The starting design was an 81-residue helical minibinder directed at a helix-turn-helix protein from Burkholderiales.

Target sequence: MKERPSPRKGSPSAESKRHFAGTDNPRHLRIINALQVRPRPREDVDRISGASNGPELIAELRRRGLDVPCSRTPCIDKDGFEVLRGIYHLTDSDKARLCAWLARRAKGGRP

Starting binder sequence: SKEEILKEYFELFKKQHSKEDQEYMDKHGVVEEMLKEYQKVYEGFSEKELLNYLEKTNRILFGSVSEEDFKFLKRELKKLQ

A model of the two together, with the target as the first chain:
């Protein structure tokens, strides 16, 4: 057992994801607002983005510090078979990061 | 009070969504959860600072609350002070 002390507990990138870096992209903001209401299937995210690039916009939000997991939820297709459907949502941590970001933005004068 | 301001803002946010979305928010306590998060972060804000913050964020988050509804909120909250 050579020095492998703790796992990657001290990774700087892991700590940086504790806050949301923010965005000025209107498509990001519309997706965020929709997810604050409820979990959304991928087709809703694509519709909100307006260009069938919803997954790319989600990836951008993740790089900026949100988690936005995609849960696989069973549903019944038209033939009666159970299939898995991707549903995006905001975690409690995501919601807290968003709230803190908006507060910093208001205090800092940056929209 | 700040709690009243936040509550009215998030109620207006809710009302701008479909009836189905509003029912979801009511069933799962979405507005109450938002209130808890905002109250924690803005504990040190004055009411004026909070109204300015909501106005700034509202203009950024298109469709969050209409400008007409937000102006109405500001007028009604001034009456309560």

Binder Phe13, His17, Asp21 and Met25 gathered around target Val37, and Asp21 formed salt bridges with target Arg38 and Arg40. The binder's third helix lay along target Lys95, Cys99 and Ala103, while its fourth covered target Leu29, Leu102 and Ala106. All structures, and all verdicts on whether binding rose, fell or held, came from computation rather than measurement. Each step edited the parent sequence, the best binder up to that point.

## Step 1: D21P and L61Y

D21P with L61Y lowered predicted affinity sharply. No reliable pose emerged, so the new contacts were unknown. Proline in helix 2 could not keep Asp21's salt bridges and may have distorted the backbone, while tyrosine brought a hydroxyl to a nonpolar site beside target Leu29 and Leu102.

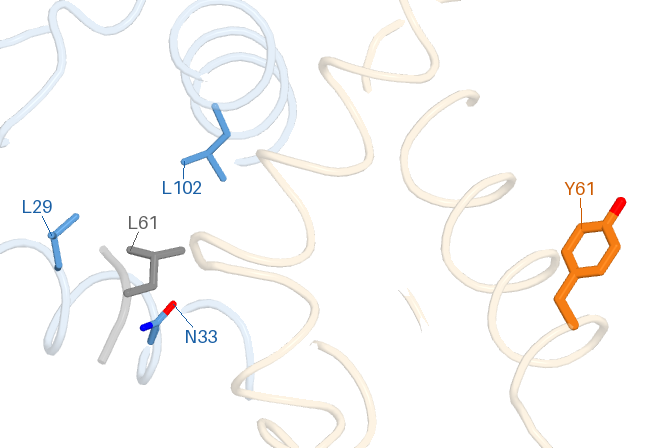
L61Y overlaid on the parent pose near target Leu29, Asn33 and Leu102, with the old side chain gray, the new one orange and target residues blue. The close-ups each come from a single predicted structure, whose polar contacts are dashed; the text follows the consensus of the predictions, so the two can differ.

## Step 2: M34N and V41W

The variant carrying M34N and V41W in helix 3 was expected to be a weaker binder. Asn34 gave up methionine's packing against target Gln36. Trp41 reached beyond target Cys99 to Ala100 and Ala103, but binder Tyr42 lost its packing on Ala103, suggesting that the larger ring displaced a neighbour.

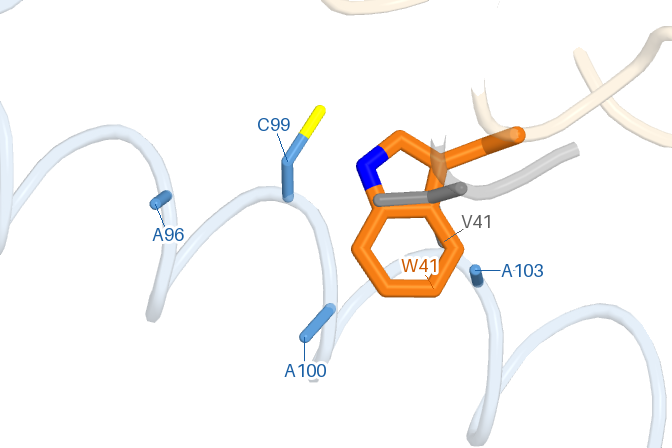
V41W beside target Ala96, Cys99, Ala100 and Ala103.

## Step 3: Y24A and E33A

With Y24A and E33A, predicted binding was weaker. Ala24 still met target Arg38 but not Pro39, which binder His28 picked up. Ala33 removed both a salt bridge to target Lys95 and a like-charge approach to target Asp92, so any relief from repulsion apparently failed to cover the losses.

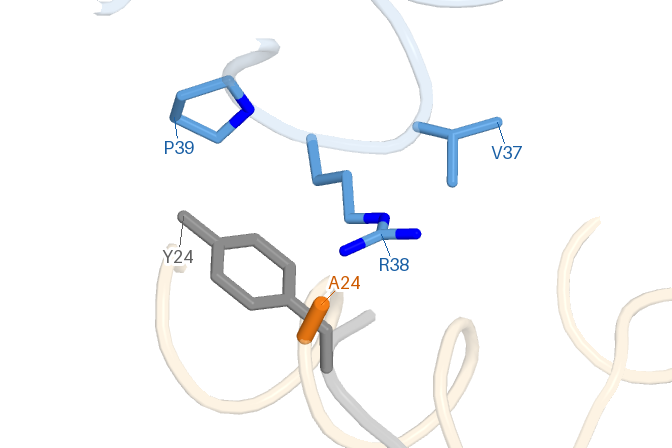
Y24A beside target Val37, Arg38 and Pro39.

## Step 4: E20R and D21E

After E20R and D21E in helix 2, predicted affinity fell. The charge reversal at position 20 abolished a salt bridge to target Arg38. Glu21 kept the bridges to target Arg38 and Arg40 but no longer packed against Val37, and binder Tyr24 left target Pro39. Added positive charge plausibly suited this arginine-rich loop poorly.

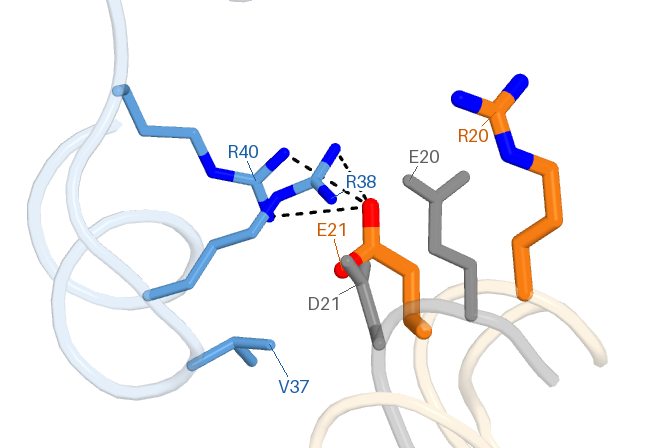
D21E and E20R near target Val37, Arg38 and Arg40.

## Step 5: D21A, L61I and F62W

Combining D21A, L61I and F62W made predicted binding much weaker, and the complex could not be modelled with confidence. Alanine removed the charge facing the target arginines. In helix 4, isoleucine reshaped the side chain facing target Leu29 and Leu102, and tryptophan enlarged one that had only grazed target Asn33. Their effects could not be separated.

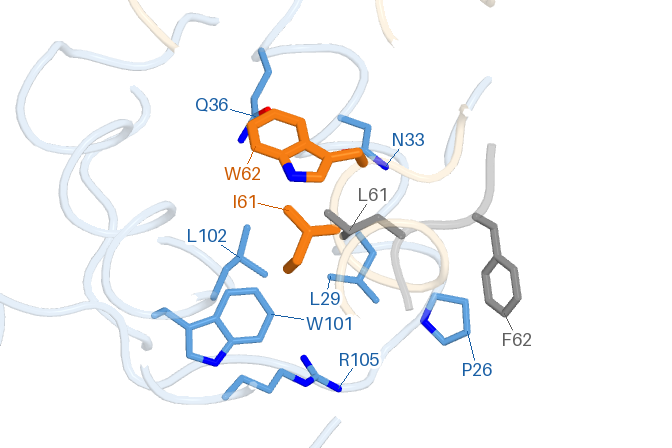
L61I and F62W overlaid on the parent pose near target Leu29, Asn33, Gln36 and Leu102.

## Step 6: D21L and V30I

D21L and V30I gave what was expected to be a far weaker binder, with no dependable pose. V30I was a conservative change in helix 3, at the fringe of target Gln36 and Val37. The likelier cause was Leu21, which resembles aspartate in shape but cannot pair with arginine.

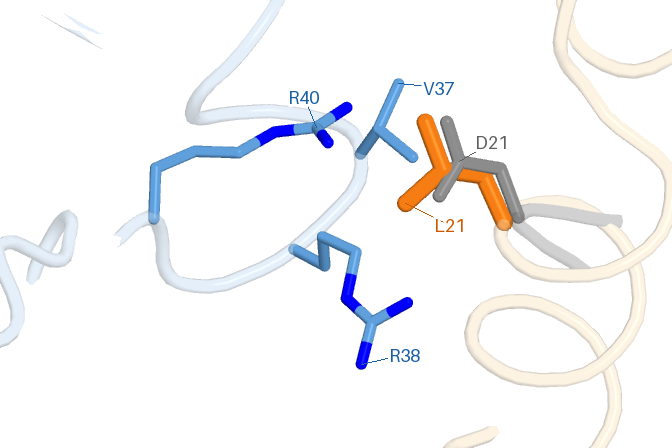
D21L overlaid on the parent pose near target Val37, Arg38 and Arg40.

## Step 7: Y42A, Y53I and L61F

With Y42A, Y53I and L61F, predicted affinity rose, and this variant became the parent sequence. Phe61 kept leucine's contacts with target Leu29 and Leu102 and extended to Ile32, Asn33 and Gln36. Nearby, binder Phe62 settled against target Asn33 and binder Lys56 against target Ala106.

There were costs. Ala42 lost tyrosine's hydrogen bonds to the target backbone at Cys99 and Ala103, Ile53 retained target Ala103 and Ala106 but not Leu102, and binder Asp21 lost its bridge to target Arg38. Fuller packing at position 61 was a plausible source of the gain, although no edit was isolated.

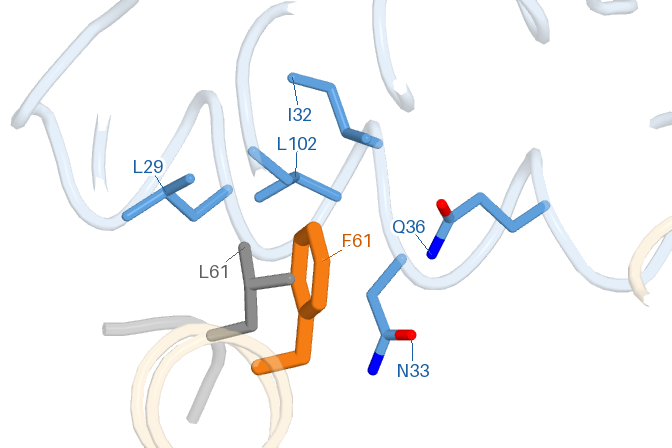
L61F among target Leu29, Ile32, Asn33, Gln36 and Leu102.

## Step 8: H17T, E37N and V41S

Introducing H17T, E37N and V41S weakened predicted binding. Thr17, in the loop after helix 1, scarcely reached target Val37. In helix 3, Asn37 lost the packing on target Ala96, and Ser41 only brushed target Cys99. These smaller side chains appeared too short to span the interface.

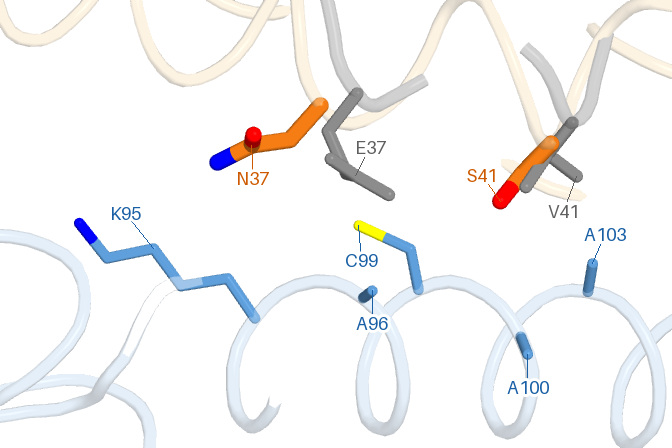
E37N and V41S near target Lys95, Ala96, Cys99 and Ala100.

## Step 9: Y24V, F61Y and F62W

Predicted affinity fell steeply with Y24V, F61Y and F62W, and the binder's placement became uncertain. The replaced residues had packed against target Arg38, the patch around Leu29, and Asn33, respectively. As in step 1, Tyr61 coincided with an unresolved pose, hinting that its hydroxyl was poorly accommodated.

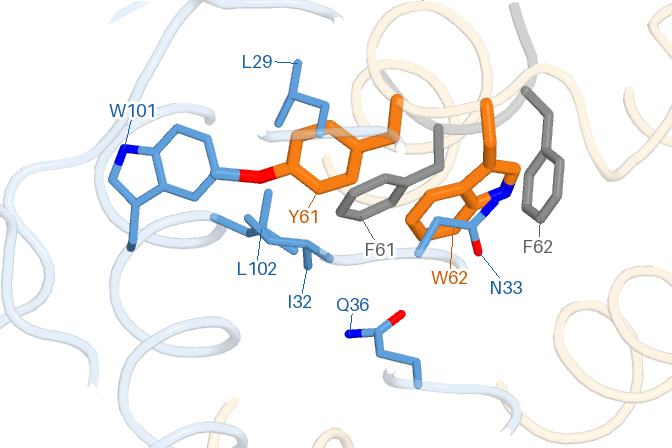
F61Y and F62W near target Leu29, Ile32, Asn33, Gln36 and Leu102.

## Step 10: D21S, E33K and F61W

The D21S, E33K and F61W variant was expected to be a much weaker binder. Ser21 lost the salt bridge to target Arg40 and the packing on Val37. Lys33 exchanged a bridge to target Lys95 for one to Asp92. Trp61 kept most of phenylalanine's partners but missed target Leu29, suggesting that a larger ring fitted less well.

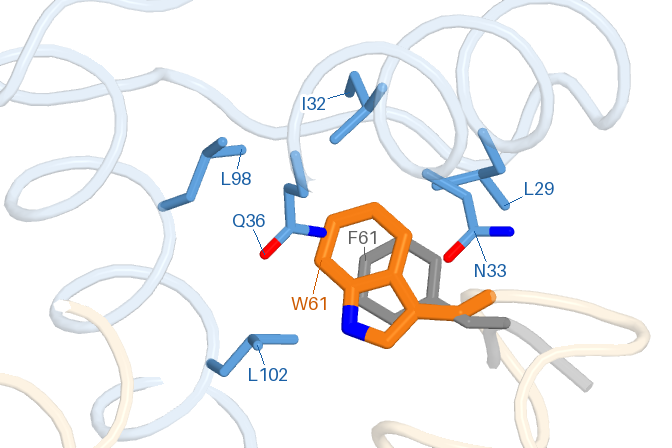
F61W among target Leu29, Ile32, Asn33, Gln36 and Leu102.

## Step 11: N52I and F61A

N52I and F61A in helix 4 produced a large drop in predicted affinity. Position 52 had been marginal, and isoleucine found no stable partner there. Ala61 surrendered the ring's extensive packing, probably leaving a gap between target Leu29 and Leu102. Binder Asp21 regained its bridge to target Arg38, which did not compensate.

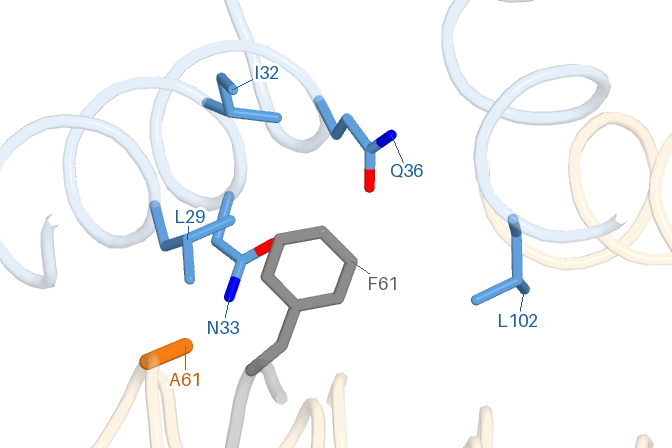
F61A among target Leu29, Ile32, Asn33, Gln36 and Leu102.

## Step 12: F13N and I60V

Predicted binding was weaker after F13N and I60V. Val60 preserved isoleucine's contacts with target Leu29 and Arg105, whereas Asn13 in helix 1 no longer covered target Val37. Losing that nonpolar cover seemed the likelier explanation, though binder Phe62 also left target Asn33.

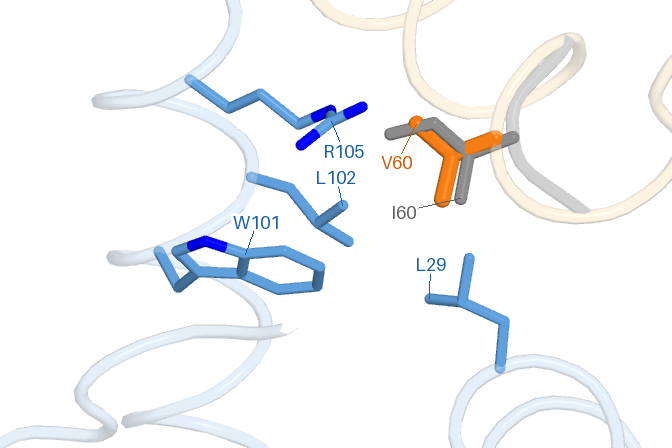
I60V beside target Leu29, Trp101, Leu102 and Arg105.

## Step 13: V41Q and A42Y

V41Q and A42Y in helix 3 made predicted binding stronger, and both were carried into a new parent sequence. The longer Gln41 packed against target Ala96 as well as Cys99. The restored Tyr42 packed on target Cys99 and hydrogen-bonded to its backbone, where alanine had made no lasting contact. Binder Glu37 also packed against target Lys95. Both new side chains plausibly had the reach to meet a surface of small residues.

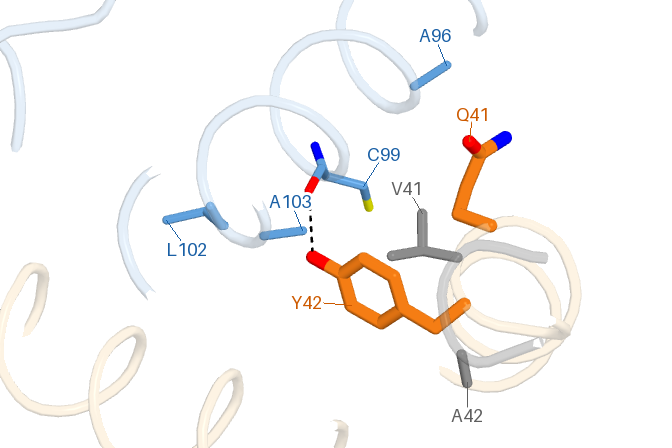
V41Q and A42Y beside target Ala96, Cys99, Leu102 and Ala103.

## Step 14: D21E, F45G and I53G

With D21E, F45G and I53G, predicted affinity fell. Glu21 reproduced aspartate's contacts with target Val37 and Arg40. The glycines, in the loop after helix 3 and in helix 4, removed packing on target Ala103 and left Ala106 only grazed by position 53. Binder Tyr42 also lost its hydrogen bond, so the damage probably lay in this region.

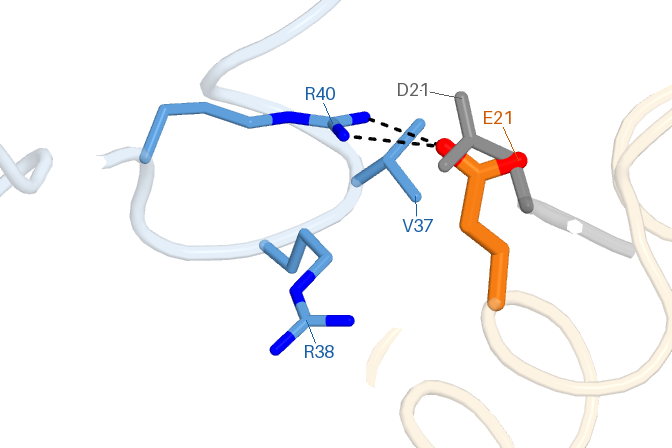
D21E beside target Val37, Arg38 and Arg40.

## Step 15: F13S and F45W

F13S together with F45W was expected to give a far weaker binder. Trp45 kept target Ala103 and added Lys107, but Ser13 lost target Val37, echoing step 12. Binder Ile53 also left target Ala103, and binder Phe61 left target Gln36, suggesting a wider disturbance of the fit.

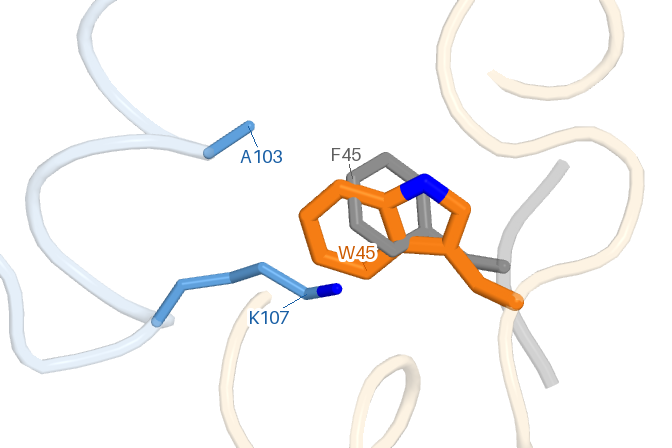
F45W beside target Ala103 and Lys107.

## Step 16: F13Y, T57F and F61I

Following F13Y, T57F and F61I, predicted binding was much weaker. Tyr13 retained target Val37 and gained a hydrogen bond to Asn33, while Phe57 in helix 4 met target Leu102 as threonine had. Ile61, however, merely skimmed target Asn33. The missing ring was the most evident deficit, though crowding by Phe57 may have contributed.

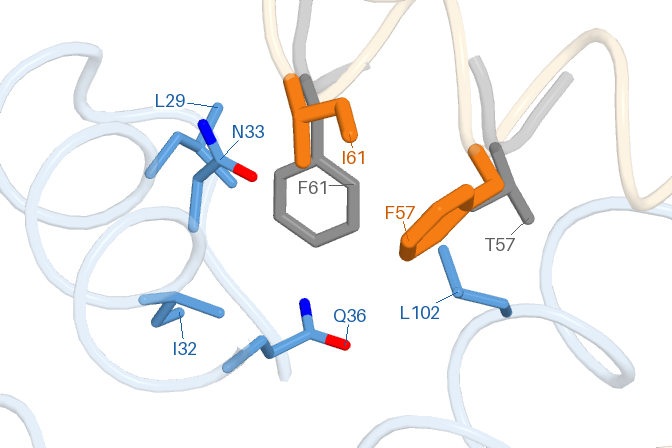
F61I and T57F among target Leu29, Ile32, Asn33, Gln36 and Leu102.

## Step 17: M34L and I53N

M34L and I53N reduced predicted affinity greatly. Leu34 hardly reached target Gln36. Asn53 gained a hydrogen bond to the backbone of target Leu102 but stopped packing on Ala103, and binder Tyr42 and Lys56 lost their hydrogen bonds to the target backbone. One new polar contact apparently could not offset these losses.

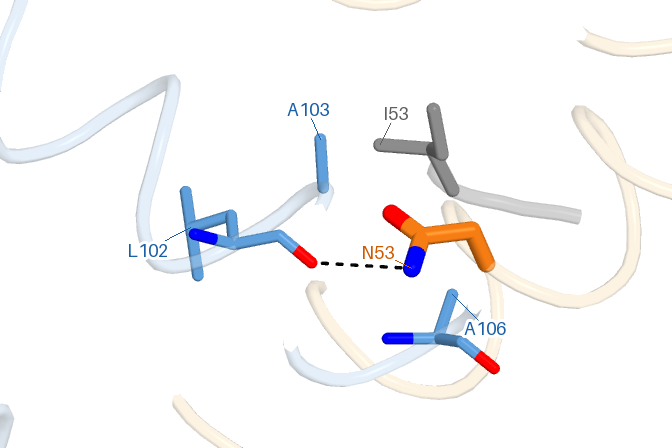
I53N beside target Leu102, Ala103 and Ala106.

## Step 18: E37F and F72L

E37F and F72L left predicted affinity essentially unchanged, and the parent sequence was retained. Phe37 spread from target Lys95 to Asp92, Ala96 and Cys99, while binder Phe61 lost target Gln36. Position 72, in helix 5, stayed clear of the target. The contacts did not readily explain why broader packing brought no gain.

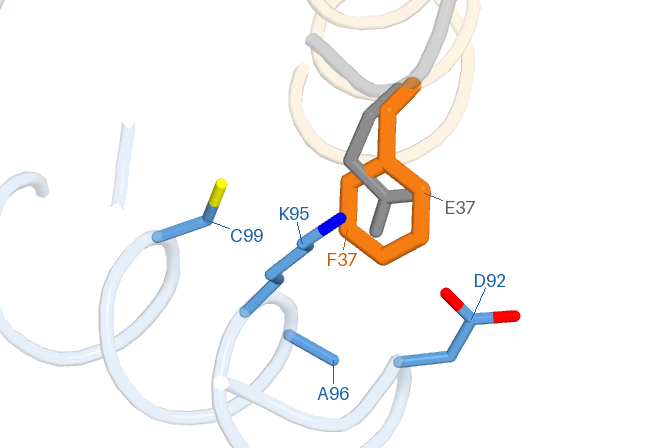
E37F among target Asp92, Lys95, Ala96 and Cys99.

## Step 19: D21L and N52E

The D21L and N52E variant was expected to be a much weaker binder, and no trustworthy pose was obtained. Asn52 had only skirted target Ala106, whereas Asp21 had paired with target Arg40. As in step 6, removing that acid seemed the more probable cause.

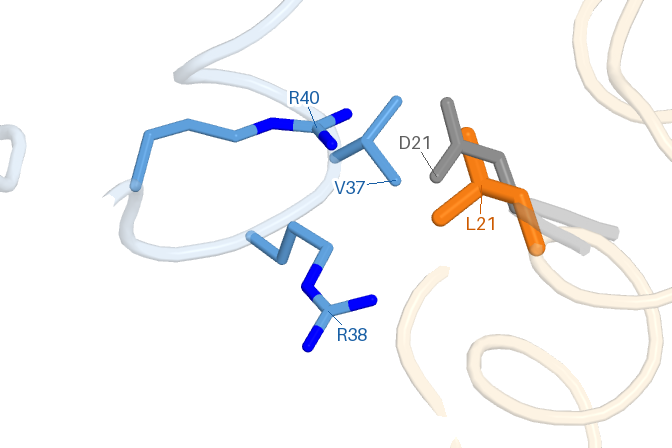
D21L overlaid on the parent pose near target Val37, Arg38 and Arg40.

## Final design and target preferences

The best design came from step 13 and differed from the start by V41Q, Y53I and L61F. Its interface was modelled with confidence, and its predicted binding was much stronger than that of the starting design.

Final binder sequence: SKEEILKEYFELFKKQHSKEDQEYMDKHGVVEEMLKEYQKQYEGFSEKELLNILEKTNRIFFGSVSEEDFKFLKRELKKLQ

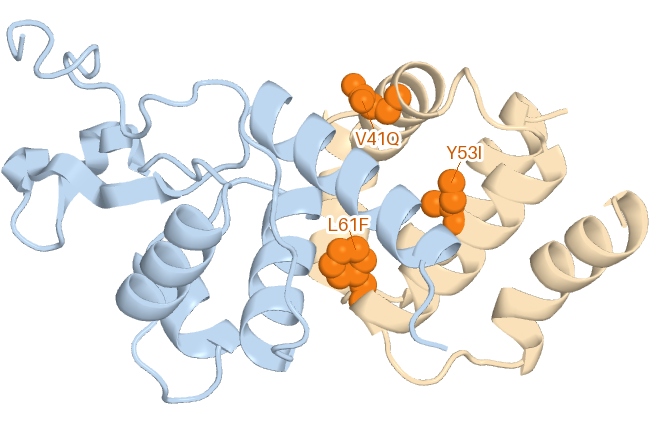
The final complex, with the target pale blue, the binder pale orange and side chains that differ from the start as orange spheres.

Because edits always came in groups, preferences for single positions remained inferences. The predictions favored phenylalanine at binder position 61, against target Leu29, Ile32, Asn33, Gln36 and Leu102. They also favored an acid at position 21, facing target Arg40. Every variant lacking that acid had far weaker predicted binding, and glutamate kept the salt bridge but appeared in no improved design.

Around these anchors, the models favored binder Phe13 and His17 over target Val37, Met34 against target Gln36, and Gln41 with Tyr42 along target Ala96 and Cys99. Nonpolar Phe45 and Ile53 suited target Ala103 and Ala106.

The predictions argued against tyrosine, tryptophan, isoleucine or alanine at binder position 61, small polar residues at 13, positive charge at 20, and glycine or asparagine at 53. Extra bulk alone was not favored either: tryptophan at 41 or 45 and phenylalanine at 37 widened contact without appearing in any variant of higher predicted affinity.